An arginine projecting from a helix marked the binding site on the target, an anti-sigma factor antagonist from Streptomycetaceae. The binder was a 124-residue nanobody, and numbering ran sequentially along each chain. All structures and binding outcomes here came from computational prediction, not measurement.

Target: MTDDVRLSVGETSGPLAVARLDGELDMMSAPEVYVRATELLESHPHLVLDLSGVTFCDSTGFNVLLRLRRRVLEAEGWLALAAPPPKVGQLLALTGTEDVFAVYDSPAAAVAAHPGDDAGTTAAPRDTGRP

Starting nanobody: ELQLVESGGGLVQAGGSLTVSCAASGRTFIIGMLGWSRQAPGKERELVAGIFINGGAAYADSVKGRFTISRDNAKNTLYLQMNSLKPEDTAMYYCAADGFDILGLRIDPDGDYWGQGTQVTVSG

Here is the predicted structure of the unmutated complex.
């Protein structure tokens, strides 16, 4: 059984996409994850990346998150990490990067904190329409 | 834009020491990870050292114990102190921001933020 990683696009709302990463984020999967995510950024420069399905993360996999952050910032977008598993949390702490990522307990919390299309703020998942 | 400018290269005798530095500036100065790579003629570029935002560092086996990476966040400057230099250390040295894996010592050839490099030549 190969260590397959999957990036599944879920909800989208204007410039915002919510996507989930499942599987192992490592040297073998990192290139594909980066390509898939940067393709998504072409249409949705604001990204909530749900990490709840990540079962393993090494330093190469973690570096993909830093590369994505830079790409997002170059596009004047926004990147949020939702529900990072303990290993990703450890890497954030070890590298001192917990202060450079927007990290939330859930995708819903990240969406609620979203600053909007350009400058506004989008609330957490709601029954109501968009602003 | 982030700009990276290396300096301090030169000619040094085998066994000698040299410090190269990299000044990082620009309105999008976002420094998660900083590193040094080098490229000798006819060889692929390799990451020789990297440093996390909190100061933790990693080194390639070929330079471990001889090179020391450091960063001065107040001056936005990255340093590589190179001791006990060998002719094999002759290369163009580049600094980088992100686009590499410090612990795996792996670089992205399409890395976004590399300087123009500074030449280190070790004779003898």
């Amino acid at each position: 059984m190969t260590d397959d990683v999957r990036l599944s696009v879920g909800e989208t709302s204007g410039p915002l996409a919510v996507a989930r990463l499942d599987g192992e984020l490592d040297m073998m999967s990192a290139p594909e994850v980066y390509v898939r995510a940067t393709e998504l950024l072409e249409s949705h420069p604001h990204l909530v990346l749900d990490l709840s399905g990540v079962t393993f993360c090494d330093s190469t996999g973690f570096n993909v998150l830093l590369r994505l952050r830079r790409r997002v910032l170059e596009a004047e977008g926004w990147l949020a990490l939702a529900a990072p598993p303990p290993k990703v949390g450890q890497l954030l702490a070890l590298t001192g990067t917990e202060d450079v990522f927007a990290v939330y307990d859930s995708p819903a919390a990240a969406v609620a904190a979203h600053p909007g299309d350009d400058a506004g703020t989008t609330a957490a998942p709601r029954d109501t329409g968009r602003p | 834009e982030l700009q990276l400018v290396e300096s301090g290269g030169g000619l040094v005798q085998a066994g000698g020491s040299l410090t190269v530095s990299c000044a990082a500036s620009g309105r999008t100065f976002i420094i998660g990870m900083l590193g040094w790579s080098r490229q000798a003629p006819g060889k692929e570029r390799e990451l020789v050292a990297g440093i996390f935002i909190n100061g933790g560092a990693a080194y390639a086996d070929s330079v471990k114990g001889r090179f020391t990476i450091s960063r001065d966040n107040a001056k936005n400057t990255l340093y590589l102190q190179m001791n006990s230099l060998k002719p094999e250390d002759t290369a163009m040295y580049y600094c980088a921001a992100d686009g590499f894996d410090i612990l795996g010592l792996r670089i992205d050839p399409d890395g976004d933020y590399w300087g123009q490099g500074t030449q280190v030549t070790v004779s003898g």

That arginine, target Arg70, began with a salt bridge to binder Asp98 and lay against binder Tyr113, both in CDR3. CDR3 also reached target Ser59 and Thr60, CDR1 met Leu66, and CDR2 covered Leu94 to Gly96. Each variant introduced substitutions into the working design, the best nanobody at that point.

The first variant, p.Gly104Val, replaced a CDR3 glycine that grazed target Ser59. Relative to the starting design, the predicted interaction was weaker. No reliable complex emerged, and the glycine stayed. The loop may have needed its flexibility or small size.

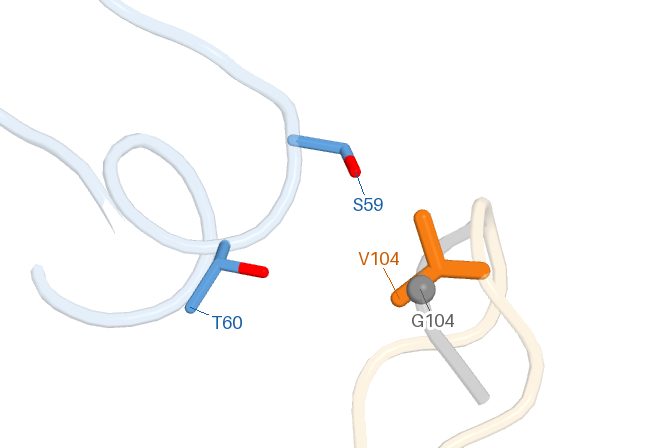
Binder p.Gly104Val near target Ser59 and Thr60, with the old side chain gray, the new one orange and target residues blue. Here and below, any dashes link polar atoms that lie close in one sampled model; the text follows the consensus of the predictions, so the two can differ.

Next, p.Ile53Tyr and p.Leu103Val changed a CDR2 residue resting on target Gly96 and a CDR3 residue resting on target Ser59. The pair was predicted to weaken binding and was dropped. The nanobody could not be placed with confidence, leaving each substitution's role unclear.

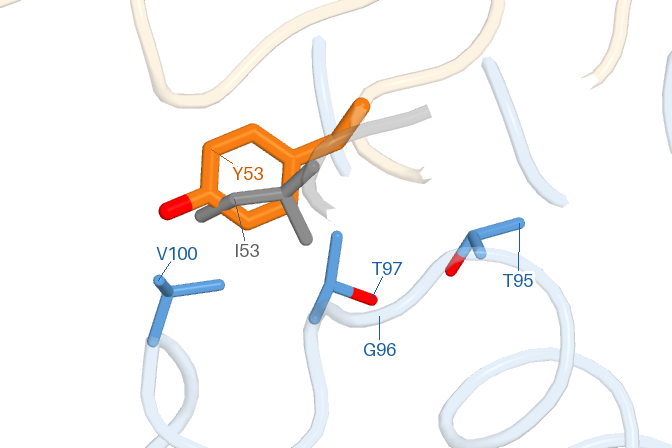
Binder p.Ile53Tyr near target Thr95, Gly96, Thr97 and Val100.

In CDR3, p.Asp101Tyr and p.Tyr113Phe replaced an aspartate hydrogen-bonded to target Ser59 and Thr60 and a tyrosine that touched Arg70 and hydrogen-bonded to Glu74. Together they sharply reduced modelled affinity and were discarded. There was no dependable pose, but removing hydrogen-bonding groups was a plausible cost.

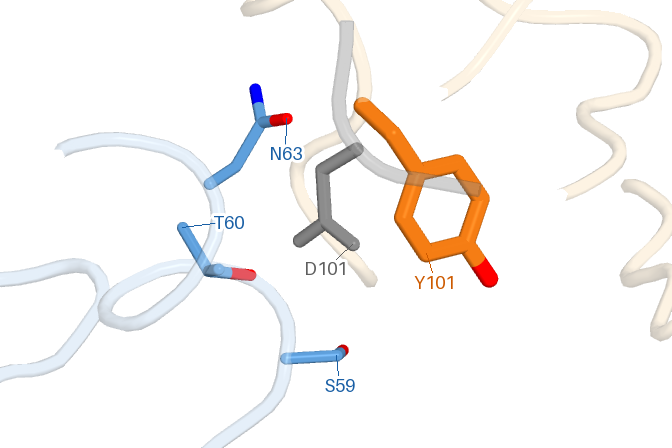
Binder p.Asp101Tyr near target Ser59, Thr60 and Asn63.

The substitution p.Gly56Val altered a CDR2 glycine with no consistent target contact. The prediction marked it as probably a better binder, and it became the working design. The valine brushed target Leu94, perhaps adding a little hydrophobic cover, though so light a touch hardly explained the gain.

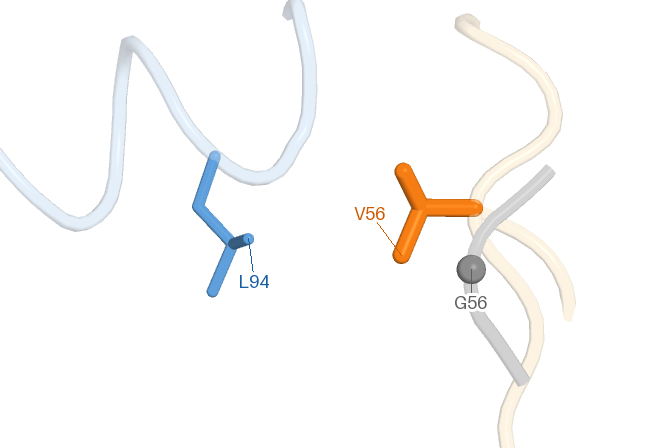
Binder p.Gly56Val beside target Leu94.

Also in CDR2, p.Phe52Asn replaced a ring lying against target Thr95. This variant was expected to bind far worse and was set aside. It had no convincing placement, possibly because a small polar amide could not supply the ring's broad packing surface.

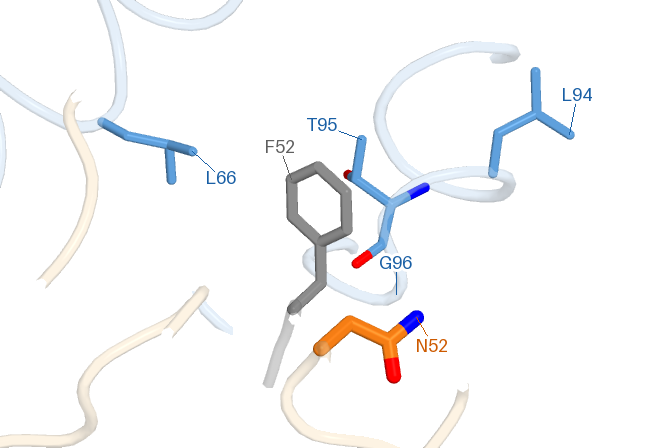
Binder p.Phe52Asn near target Leu66, Leu94, Thr95 and Gly96.

The pair p.Ile30Leu and p.Ala97Thr changed a CDR1 residue whose backbone hydrogen-bonded to target Arg69 and a CDR3 alanine just reaching Arg70. The computed interaction was about as strong as that of the working design, which was retained. Binder Leu30 kept the bond, which needed no particular side chain, and binder Thr97 sat more fully against Arg70 without evident benefit.

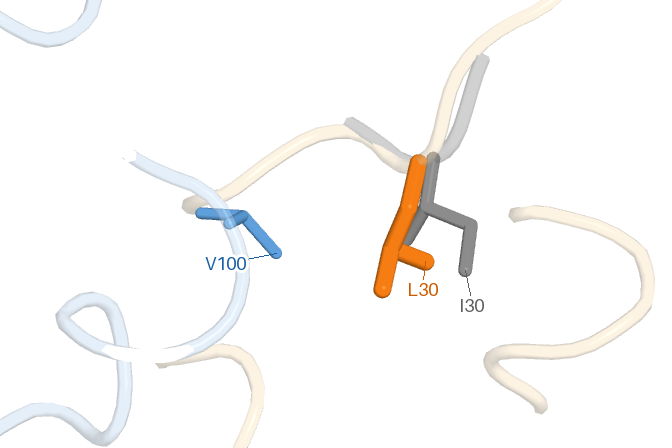
Binder p.Ile30Leu beside target Val100.

With p.Gly32Asn and p.Phe52Tyr, the changes fell on a CDR1 glycine skimming target Leu66 and Arg69 and on the ring over Thr95. Binding was predicted to remain about the same, and the pair was not adopted. Binder Asn32 nestled against Leu66 and Arg69 and hydrogen-bonded to the latter, while Tyr52 stayed on Thr95. Extra contacts alone were apparently not enough.

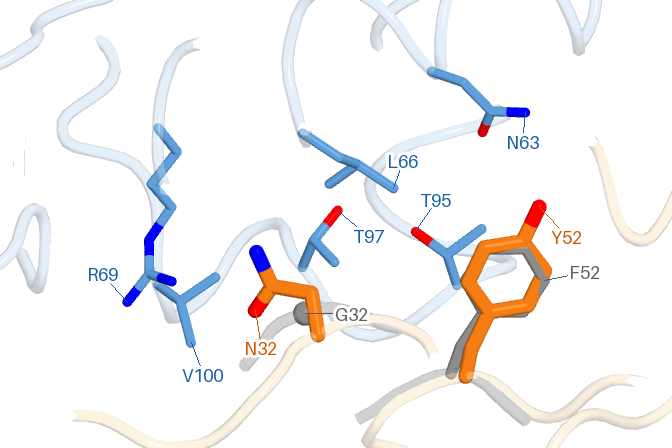
Binder p.Gly32Asn and p.Phe52Tyr near target Leu66, Arg69 and Thr95.

The substitutions p.Gly32Arg and p.Phe52Arg replaced the same glycine near target Leu66 and Arg69 and the same ring on Thr95. Predicted affinity fell steeply, and neither was kept. No trustworthy complex formed in the model. Repulsion from target Arg69, crowding or loss of the ring could each have contributed.

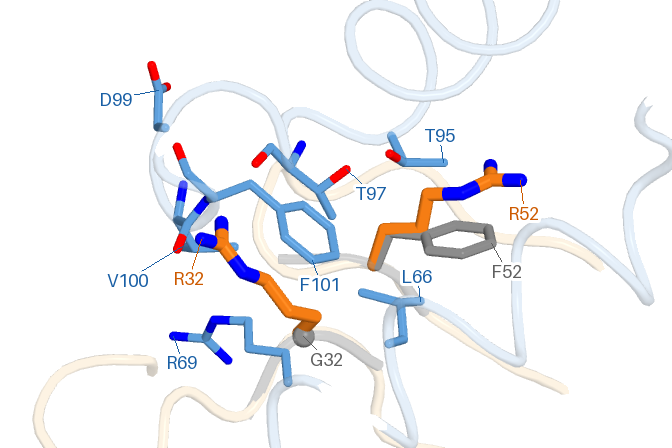
Binder p.Gly32Arg and p.Phe52Arg, laid onto the earlier design's pose, near target Leu66, Arg69 and Thr95.

Another variant combined p.Phe52Leu, at the contact with target Thr95, and p.Gly111Asp, at a CDR3 position lacking a steady partner. It was modelled as probably a worse binder and dropped. Binder Leu52 still met Thr95, and Asp111 and Arg27 gained salt bridges to target Arg70 and Glu74, respectively. However, binder Asn54 lost its packing against Thr95, and Arg106 its packing against target Met27, losses that may have outweighed the new charge pairs.

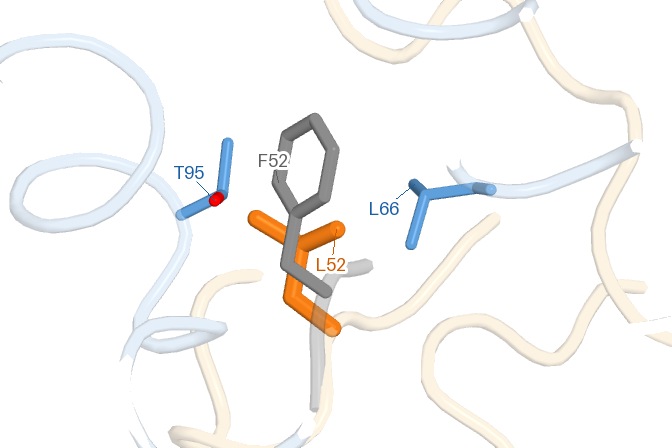
Binder p.Phe52Leu near target Leu66 and Thr95.

The pair p.Gly32Asp and p.Phe52Tyr again changed the glycine beside target Leu66 and Arg69 and the ring against Thr95. This variant was predicted to bind better and became the working design. Binder Asp32 formed a salt bridge with Arg69 and fitted against target Leu66 and Thr97, while Tyr52 spanned Leu66 and Thr95. Binder Met33 gained contact with target Asn63 and Asp98 a salt bridge to Arg67, although binder Ile30 lost its bond to Arg69 and Ile53 its contact with Thr97. Only residue 32 distinguished this from the asparagine and tyrosine variant, suggesting that negative charge facing Arg69 made the difference.

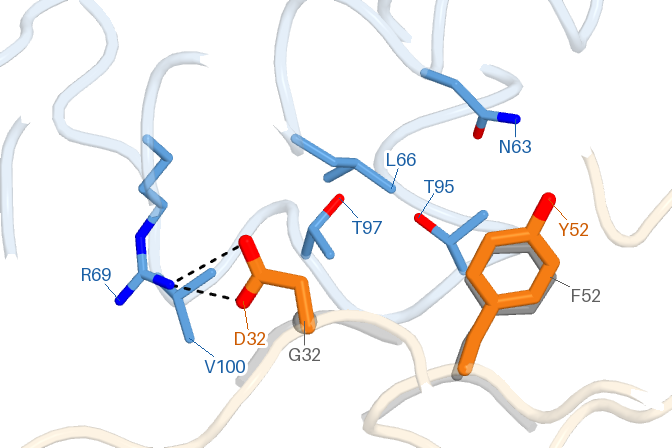
Binder p.Gly32Asp and p.Phe52Tyr near target Leu66, Arg69, Thr95 and Thr97.

Then p.Met33Ser and p.Tyr113Leu replaced a CDR1 methionine lying on target Asn63 and Leu66 and the CDR3 tyrosine against Arg70. The predicted interaction was stronger than the working design's, and both were carried forward. Binder Ser33 only grazed Leu66, Leu113 only grazed Arg70, and Asp98 lost its bridge to target Arg67. The contacts did not explain the gain, and neither substitution was tested alone.

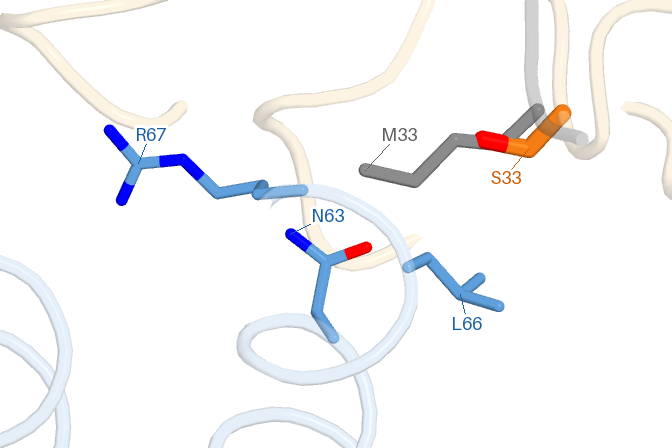
Binder p.Met33Ser near target Asn63, Leu66 and Arg67.

The substitutions p.Tyr52His and p.Ala97Thr changed the ring spanning target Leu66 and Thr95 and the alanine at the edge of Arg70. They were predicted to weaken binding greatly and were discarded. Binder His52 kept only Thr95, and the new threonine scarcely reached Arg70. Binder Asn54 lost its hold on target Leu94 and Thr95, and Asp32 left target Thr97. Since p.Ala97Thr had been tolerated in an earlier pair, the smaller, more polar ring was the likelier cause.

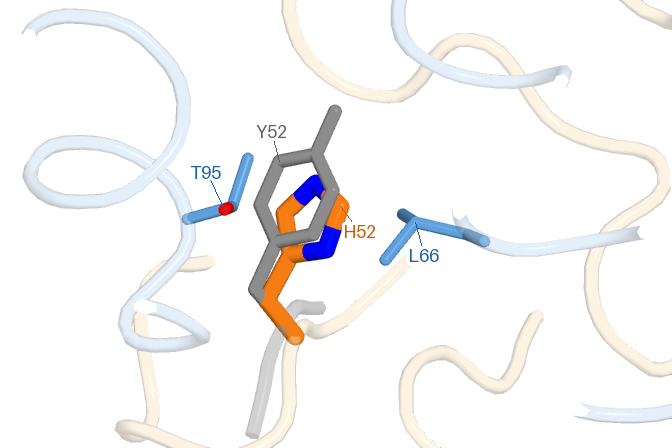
Binder p.Tyr52His near target Leu66 and Thr95.

On its own, p.Asp101His replaced the CDR3 aspartate hydrogen-bonded to target Ser59 and Thr60, including the Thr60 backbone. It reduced computed affinity, so the aspartate stayed. Binder His101 kept a bond to Thr60 and touched Asn63 but left Ser59, and binder Phe100 lost its backbone bond to Asn63. A compact carboxylate probably suited this cluster of hydrogen-bond donors better than a ring.

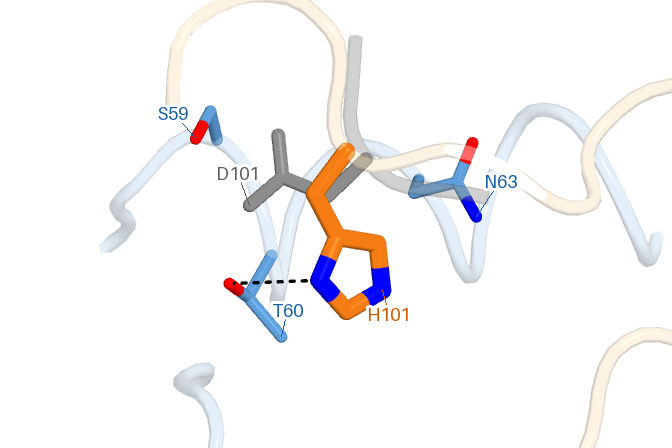
Binder p.Asp101His near target Ser59, Thr60 and Asn63.

Together, p.Asp32Asn and p.Ile53Leu changed the aspartate contacting target Leu66, Arg69 and Thr97 and the isoleucine over Gly96. The prediction indicated a probably much worse binder, which was not kept. Binder Asn32 lost the salt bridge and retained only Leu66, Leu53 merely brushed target Thr95 and Val100, and Tyr52 slipped off Leu66. Loss of charge was a likely factor, though the altered branching at 53 may also have mattered.

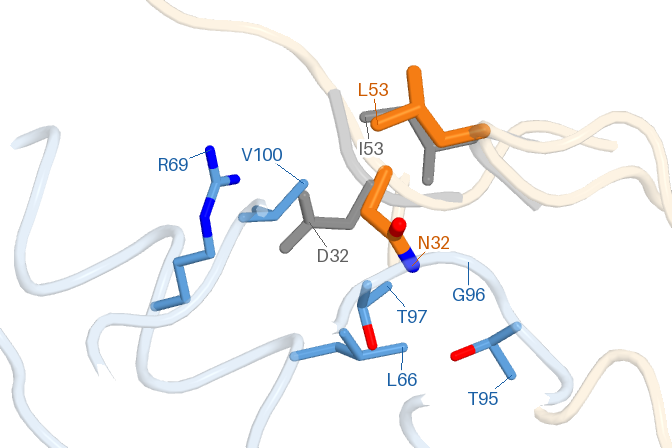
Binder p.Asp32Asn and p.Ile53Leu near target Leu66, Arg69, Thr95, Gly96 and Val100.

The single substitution p.Tyr52Ser replaced the ring across target Leu66 and Thr95. The variant was expected to bind far worse, and the tyrosine stayed. Binder Ser52 hydrogen-bonded to the Thr95 backbone, but binder Asp32, Ile53 and Asn54 lost their respective contacts with target Thr97, Gly96 and Leu94. New contacts nearby did not appear to compensate, suggesting that the ring also helped seat its neighbours.

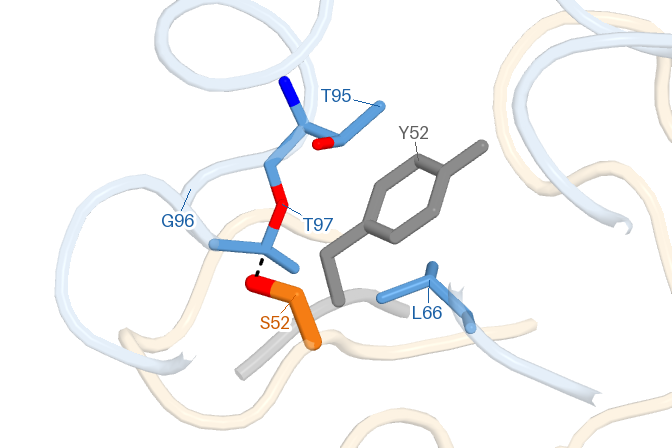
Binder p.Tyr52Ser near target Leu66, Thr95, Gly96 and Thr97.

The best design overall carried p.Gly32Asp, p.Met33Ser, p.Phe52Tyr, p.Gly56Val and p.Tyr113Leu. It was predicted to bind far better than the start, with moderate confidence in its interface.

Final nanobody: ELQLVESGGGLVQAGGSLTVSCAASGRTFIIDSLGWSRQAPGKERELVAGIYINGVAAYADSVKGRFTISRDNAKNTLYLQMNSLKPEDTAMYYCAADGFDILGLRIDPDGDLWGQGTQVTVSG

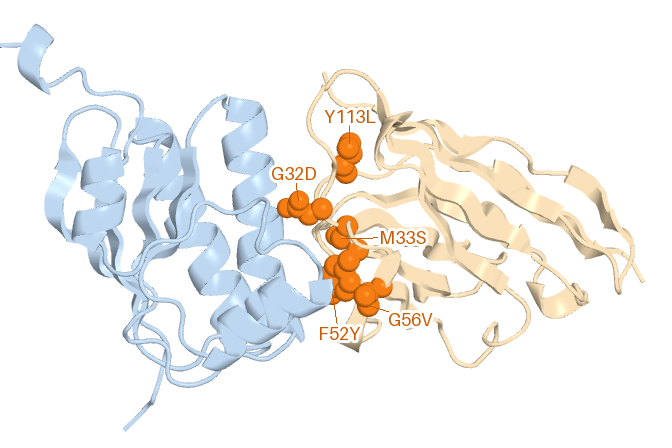
The final complex, with the target pale blue, the binder pale orange and side chains differing from the start as orange spheres.

The predictions favored a large aromatic ring at binder position 52, over target Leu66 and Thr95, with binder Ile53 and Asn54 along the stretch from Leu94 to Gly96. They also favored acidic residues facing the target's arginine-rich helix, most clearly binder Asp32 opposite Arg69. In the final model, binder Asp98 and Asp112 paired with Arg70 and Asp108 with Arg67, while Phe29 covered Arg70, Leu73 and Glu74, though none of these binder positions was varied. At target Ser59 and Thr60, the preference was for binder Asp101, with Leu103 and Gly104 alongside. Binder Val56 and the combination of Ser33 and Leu113 were favored for less clear reasons. The predictions argued against small or nonaromatic residues at 52, and probably histidine there, as well as rings at 101, valine at 104 and paired arginines at 32 and 52.